# Tuning a helical minibinder against a Proteiniclasticum acetyltransferase

The target is a putative acetyltransferase from Proteiniclasticum: MIETERLCLRRFTLEDLEDFYEYAKDPLVGPPAGWKPHESKEESLEILKSFVSSEDIFAMTLKSSGKVIGSLGCHEDRKREYKGGVMIGYVLSSPYWGKGLMSEAVEGLLDYIFLTLGMDLVSAYYYPFNEKSGKVLKKAGLVYEGIIRKCSVLPTGEVVDDVCYSMTREEFFRKRNWL

The starting design is a 66-residue minibinder: QTLSERALDNLERPLKETGERIRRLERELKRNGTAEVRDKLRKAKDLYRHLYRHAKKFRKEYYAKQ

Nothing here has been tested at the bench, and all structures and effects on binding are computed.

The site centers on target residues L115, T116 and L117, which end a helix and lead into a loop at G118. Around them lie the target's acidic E55 and D56, a loop bearing K83, the basic R169, and a C-terminal tail containing W178. The binder meets this surface with two helices. Each mutant is made from, and compared with, the current lead, which at first is the starting design.

## Around target E55 and the C-terminal tail

S4E, in binder helix 1, is predicted to be harmless. The serine hydrogen-bonds to target E55, whereas the glutamate finds no lasting partner, as might be expected of one acid near another. Binder T2 comes to rest against E55, which may offset the loss. The lead keeps S4.

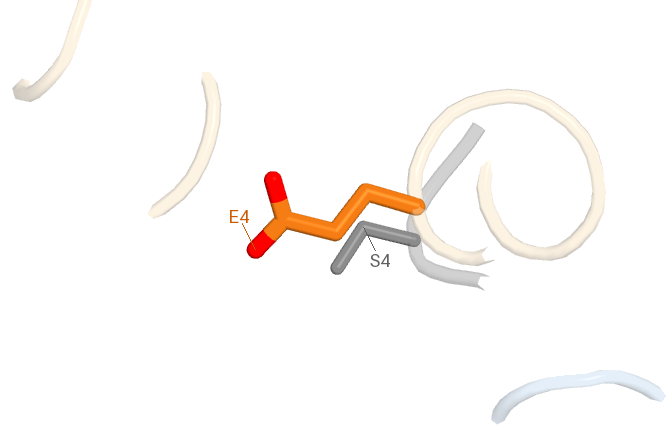
S4E is shown with the old binder overlaid on the new pose, the old side chain gray and the new one orange; target residues, blue in close-ups, are too distant to appear here. Dashes in these pictures mark polar contacts in a single prediction; only those that persist from model to model count as bonds in the text.

K40H, in helix 2, is neither favored nor disfavored by the calculation. The lysine has no stable contact to lose, but the mutant cannot be placed with confidence, so the histidine's role is uncertain. The lead is unchanged.

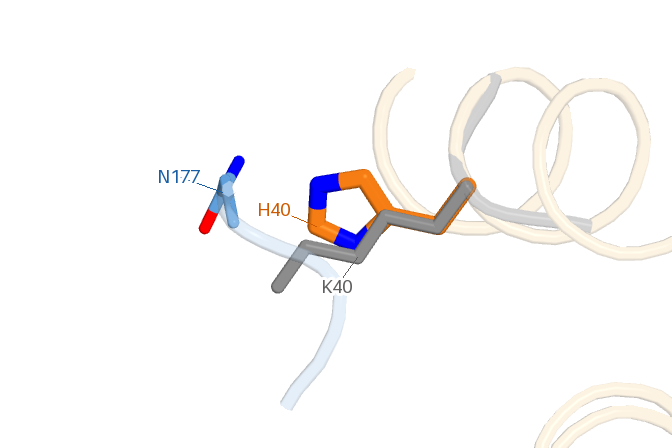
The K40H mutant is laid onto the earlier pose, with target N177 drawn.

The helix 2 mutant D46E is predicted to bind about as well as the lead and is set aside. The extra methylene lengthens the acid, yet neither version holds on to the target. Elsewhere, contacts are traded: binder K43 reaches target N177, for example, while binder P14 leaves target G118.

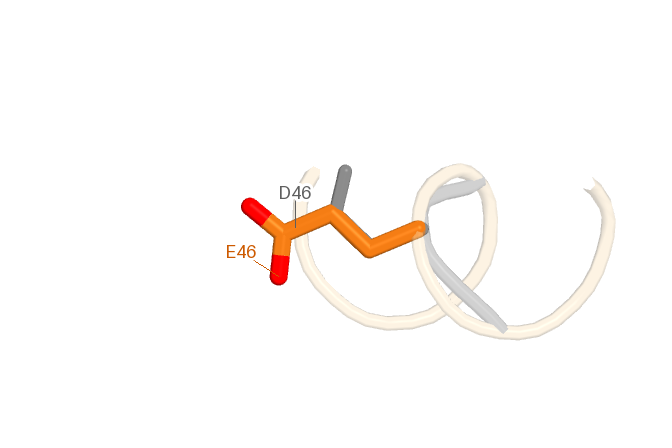
D46E is shown with the old binder overlaid on the new pose and no target residue in range.

R21G, in helix 1, leaves predicted binding much the same. The arginine lies against target W178 and hydrogen-bonds to its backbone, while glycine only grazes target L179. Since the whole side chain can go, those contacts probably contribute little. The lead retains R21.

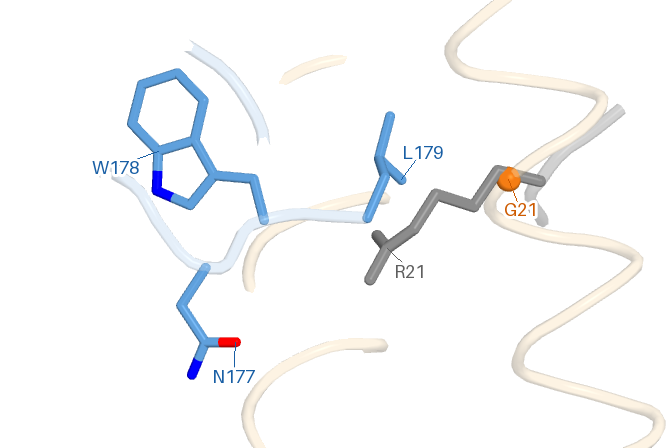
R21G is shown beside target N177, W178 and L179.

The calculation is indifferent to L47F, in helix 2. Leucine and phenylalanine both sit against target L115 and W178, so the larger ring reaches no new partner, and neighboring binder L51 loses touch with L115. Either hydrophobic side chain seems adequate, and leucine stays.

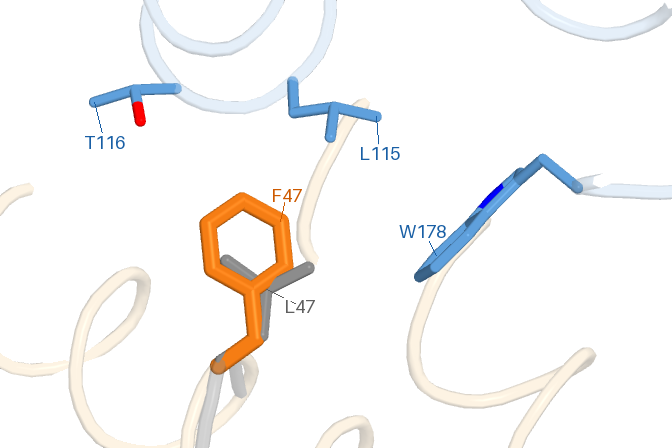
L47F is shown with target L115, T116 and W178, the old binder overlaid on the new pose.

K65R, near the end of helix 2, is predicted to make no real difference. The lysine forms a salt bridge with target E55 but also lies near the like charge of target R11. Arginine keeps neither interaction, so an attraction and a repulsion may be disappearing together. The mutation is not kept.

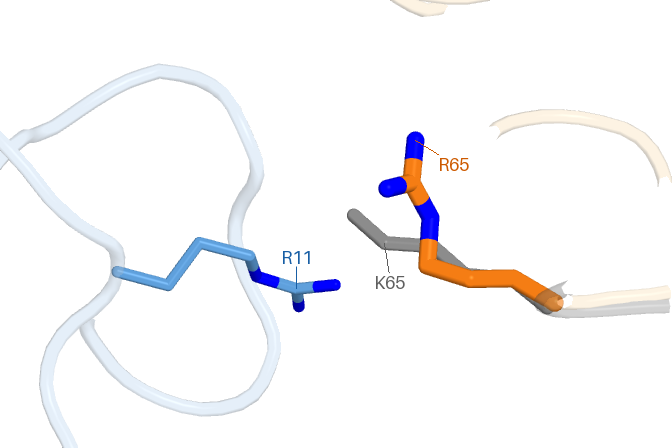
K65R is shown with target R11, the old binder overlaid on the new pose.

The charge reversal K65E is also predicted to be harmless. Glutamate makes no persistent contact, and the binder shifts, bringing its L3 against target E55 and its K43 into a hydrogen bond with target N177. With either charge tolerated, position 65 appears peripheral. The starting design remains the lead.

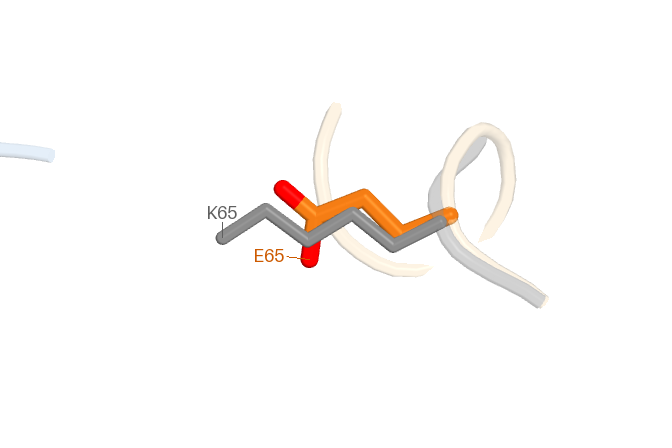
K65E is shown with the old binder overlaid on the new pose and no target residue near enough to draw.

R21V is predicted to bind neither better nor worse, and is not adopted. Valine cannot reproduce the arginine's side-chain hydrogen bond to the backbone of target W178, and its own placement is unreliable. Subject to that doubt, the result agrees with R21G that this position does not need arginine.

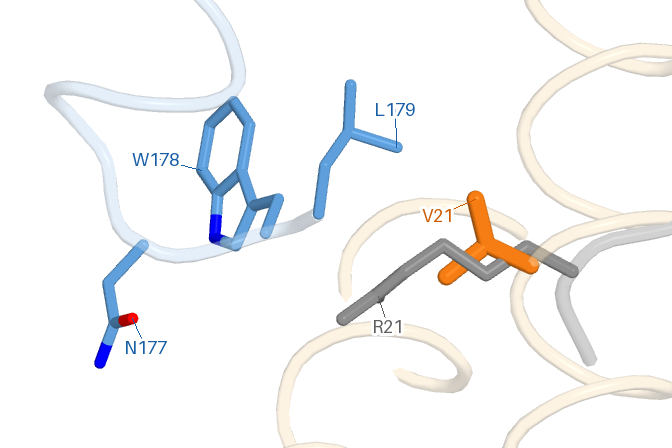
R21V is shown beside target N177, W178 and L179.

## The target helix ending at L117

H54Y, in helix 2, is predicted to bind far better. Histidine rests on target T116 alone, whereas tyrosine covers both L115 and T116. The larger, more hydrophobic ring plausibly buries more of the target helix. Elsewhere, binder L3 settles against target L117 and binder P14 against target R169, although binder R13 loses its salt bridge to target D120. This mutant becomes the current lead.

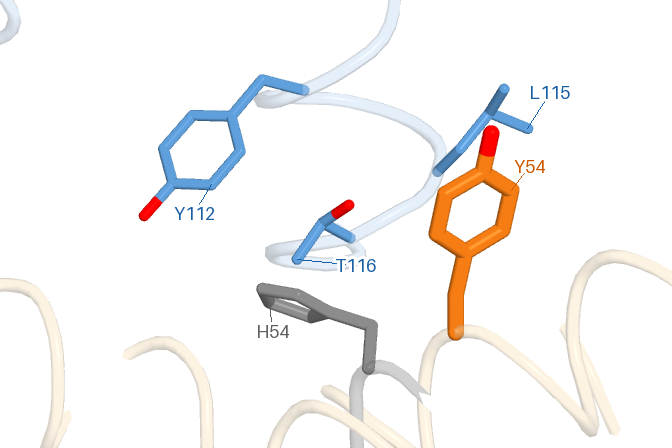
H54Y is shown with target Y112, L115 and T116.

L11Q, in helix 1, is strongly favored by the calculation. Leucine only brushes target T116, while the glutamine amide hydrogen-bonds to that residue's backbone. Carbonyls in the last turn of a helix often lack partners within the helix, which may explain why a polar side chain suits this spot. L11Q joins H54Y in the lead.

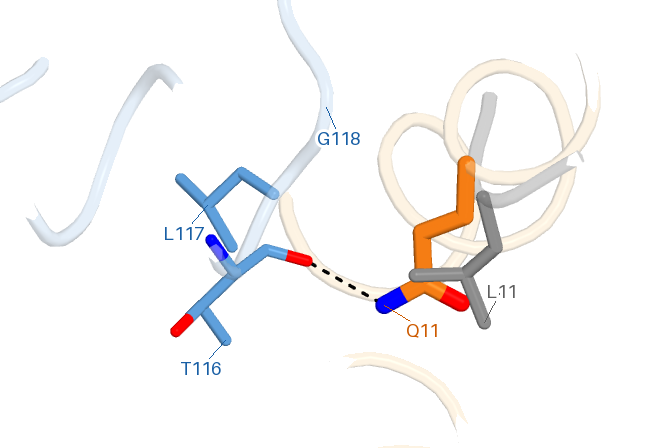
L11Q is shown with target T116, L117 and G118.

## The start of binder helix 1

R6T is predicted to be harmful. Arginine reaches the backbone of target K83 and G85 with hydrogen bonds, and the much shorter threonine simply leans on target M119. Binder R13 also loses a hydrogen bond to target Y82, and binder F58 parts from target L117. Because S4E and K65E give up the G85 bond without penalty, the K83 bond seems the more valuable. R6 stays.

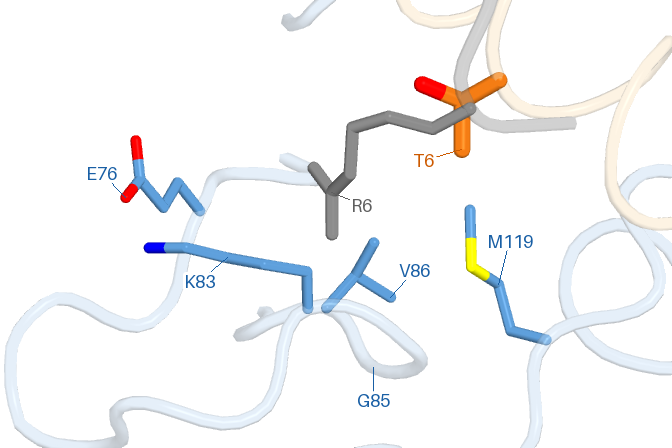
R6T is shown with target E76, K83, G85, V86 and M119.

The L3R mutant is predicted to bind worse. Leucine lies against target C74 and L117, with its backbone hydrogen-bonded to target E55. Arginine still touches L117 and adds a salt bridge to target D56 and a hydrogen bond to the C74 backbone. However, binder R6 loses its hold on target K83 and G85, so the local gains may come at the expense of a more useful neighbor. The lead keeps L3.

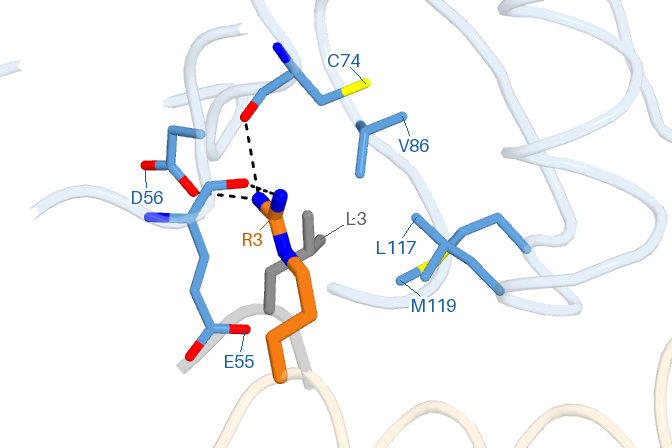
L3R is shown with target E55, D56, C74, V86, L117 and M119.

## Along binder helix 2

F58N is strongly disfavored by the calculation. Phenylalanine covers target T116 and L117, while the small, polar asparagine hydrogen-bonds to the T116 backbone. Binder Q11 loses its own bond to that backbone. The mutant thus appears to surrender aromatic packing while merely swapping one hydrogen bond for another, and it is dropped.

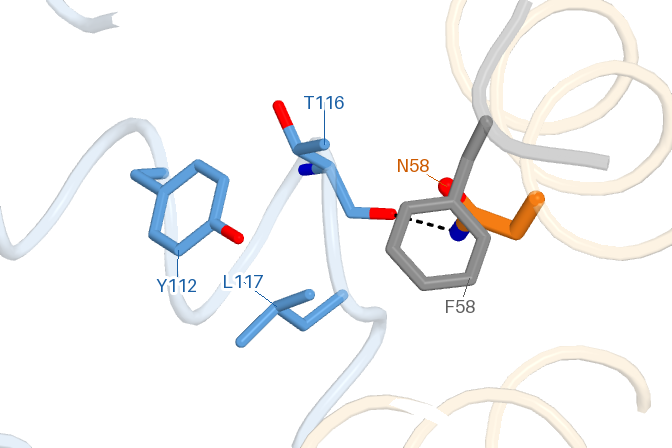
F58N is shown with target Y112, T116 and L117.

With K43E, the design is predicted to bind worse. Lysine lies against target W178, but glutamate makes only glancing contact with target N177 and W178. A long, positive side chain generally suits an indole ring better than a shorter acid does, which may account for the difference. K43 is retained.

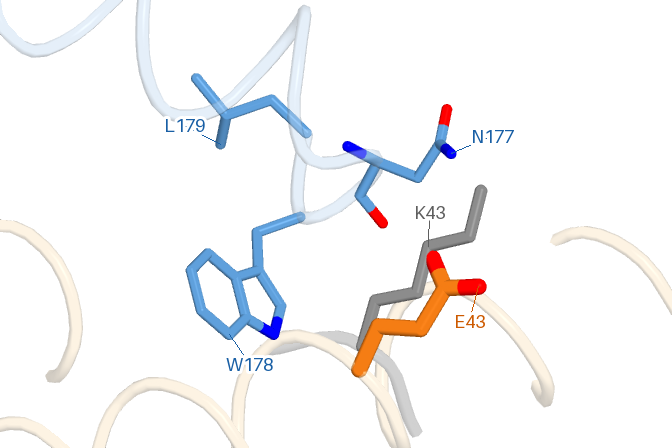
K43E is shown beside target N177, W178 and L179.

## Beside target R169

P14D, in helix 1, is predicted to be helpful. Proline only rests against target R169, whereas aspartate forms a salt bridge with it. Binder N10 also gains hydrogen bonds to the backbone of target L117 and G118. Some bonds elsewhere are lost, including that from binder R6 to target G85, though the one to K83 survives. Charge pairing is a likely cause of the gain, and removing a proline from the helix may also help. The mutation is carried forward.

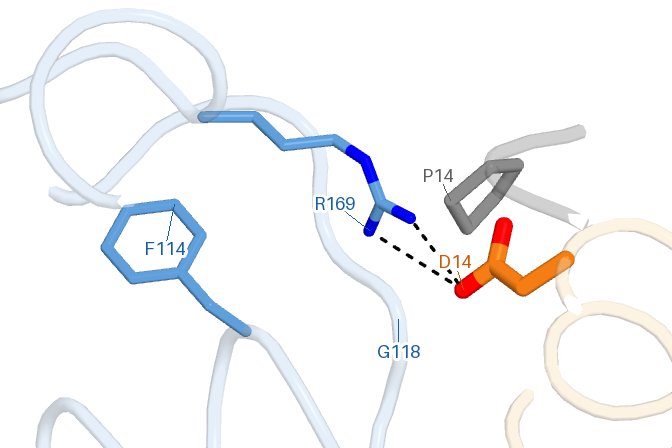
P14D is shown with target F114, G118 and R169.

## The whole interface

The best design, L11Q/P14D/H54Y, is predicted to bind far better than the start, and its interface is modelled with confidence.

Its sequence is: QTLSERALDNQERDLKETGERIRRLERELKRNGTAEVRDKLRKAKDLYRHLYRYAKKFRKEYYAKQ

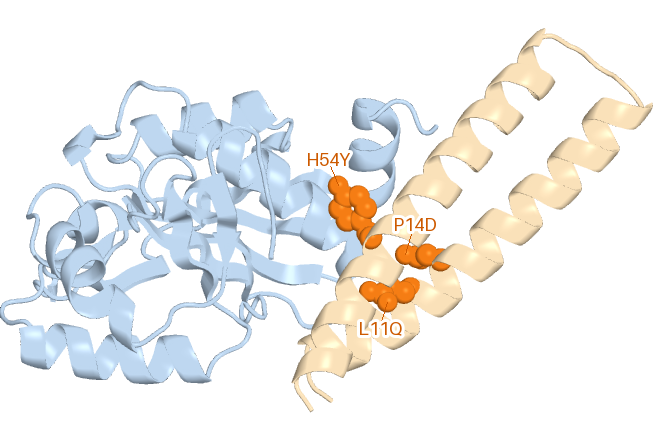
The final complex is shown with the target pale blue, the binder pale orange and the side chains of L11Q/P14D/H54Y as orange spheres.

The predictions favor a binder that both covers the end of the target's L115–L117 helix and hydrogen-bonds to its backbone. The largest effects point to aromatic rings at binder positions 54 and 58, here tyrosine and phenylalanine, and to a glutamine at position 11 that reaches the backbone of target T116. Around this core, they favor an acid at position 14 facing target R169, a long donor such as arginine at 6 for the backbone of target K83, leucine at 3 against target L117, and lysine at 43 against target W178.

The predictions argue against a small polar residue at binder position 58, a short side chain at 6, an acid at 43, or an arginine at 3, whose new contacts come with the loss of a neighbor's. Binder positions 4, 21, 46, 47 and 65, and less certainly 40, tolerate the substitutions tried in the starting design but show no predicted gain from them.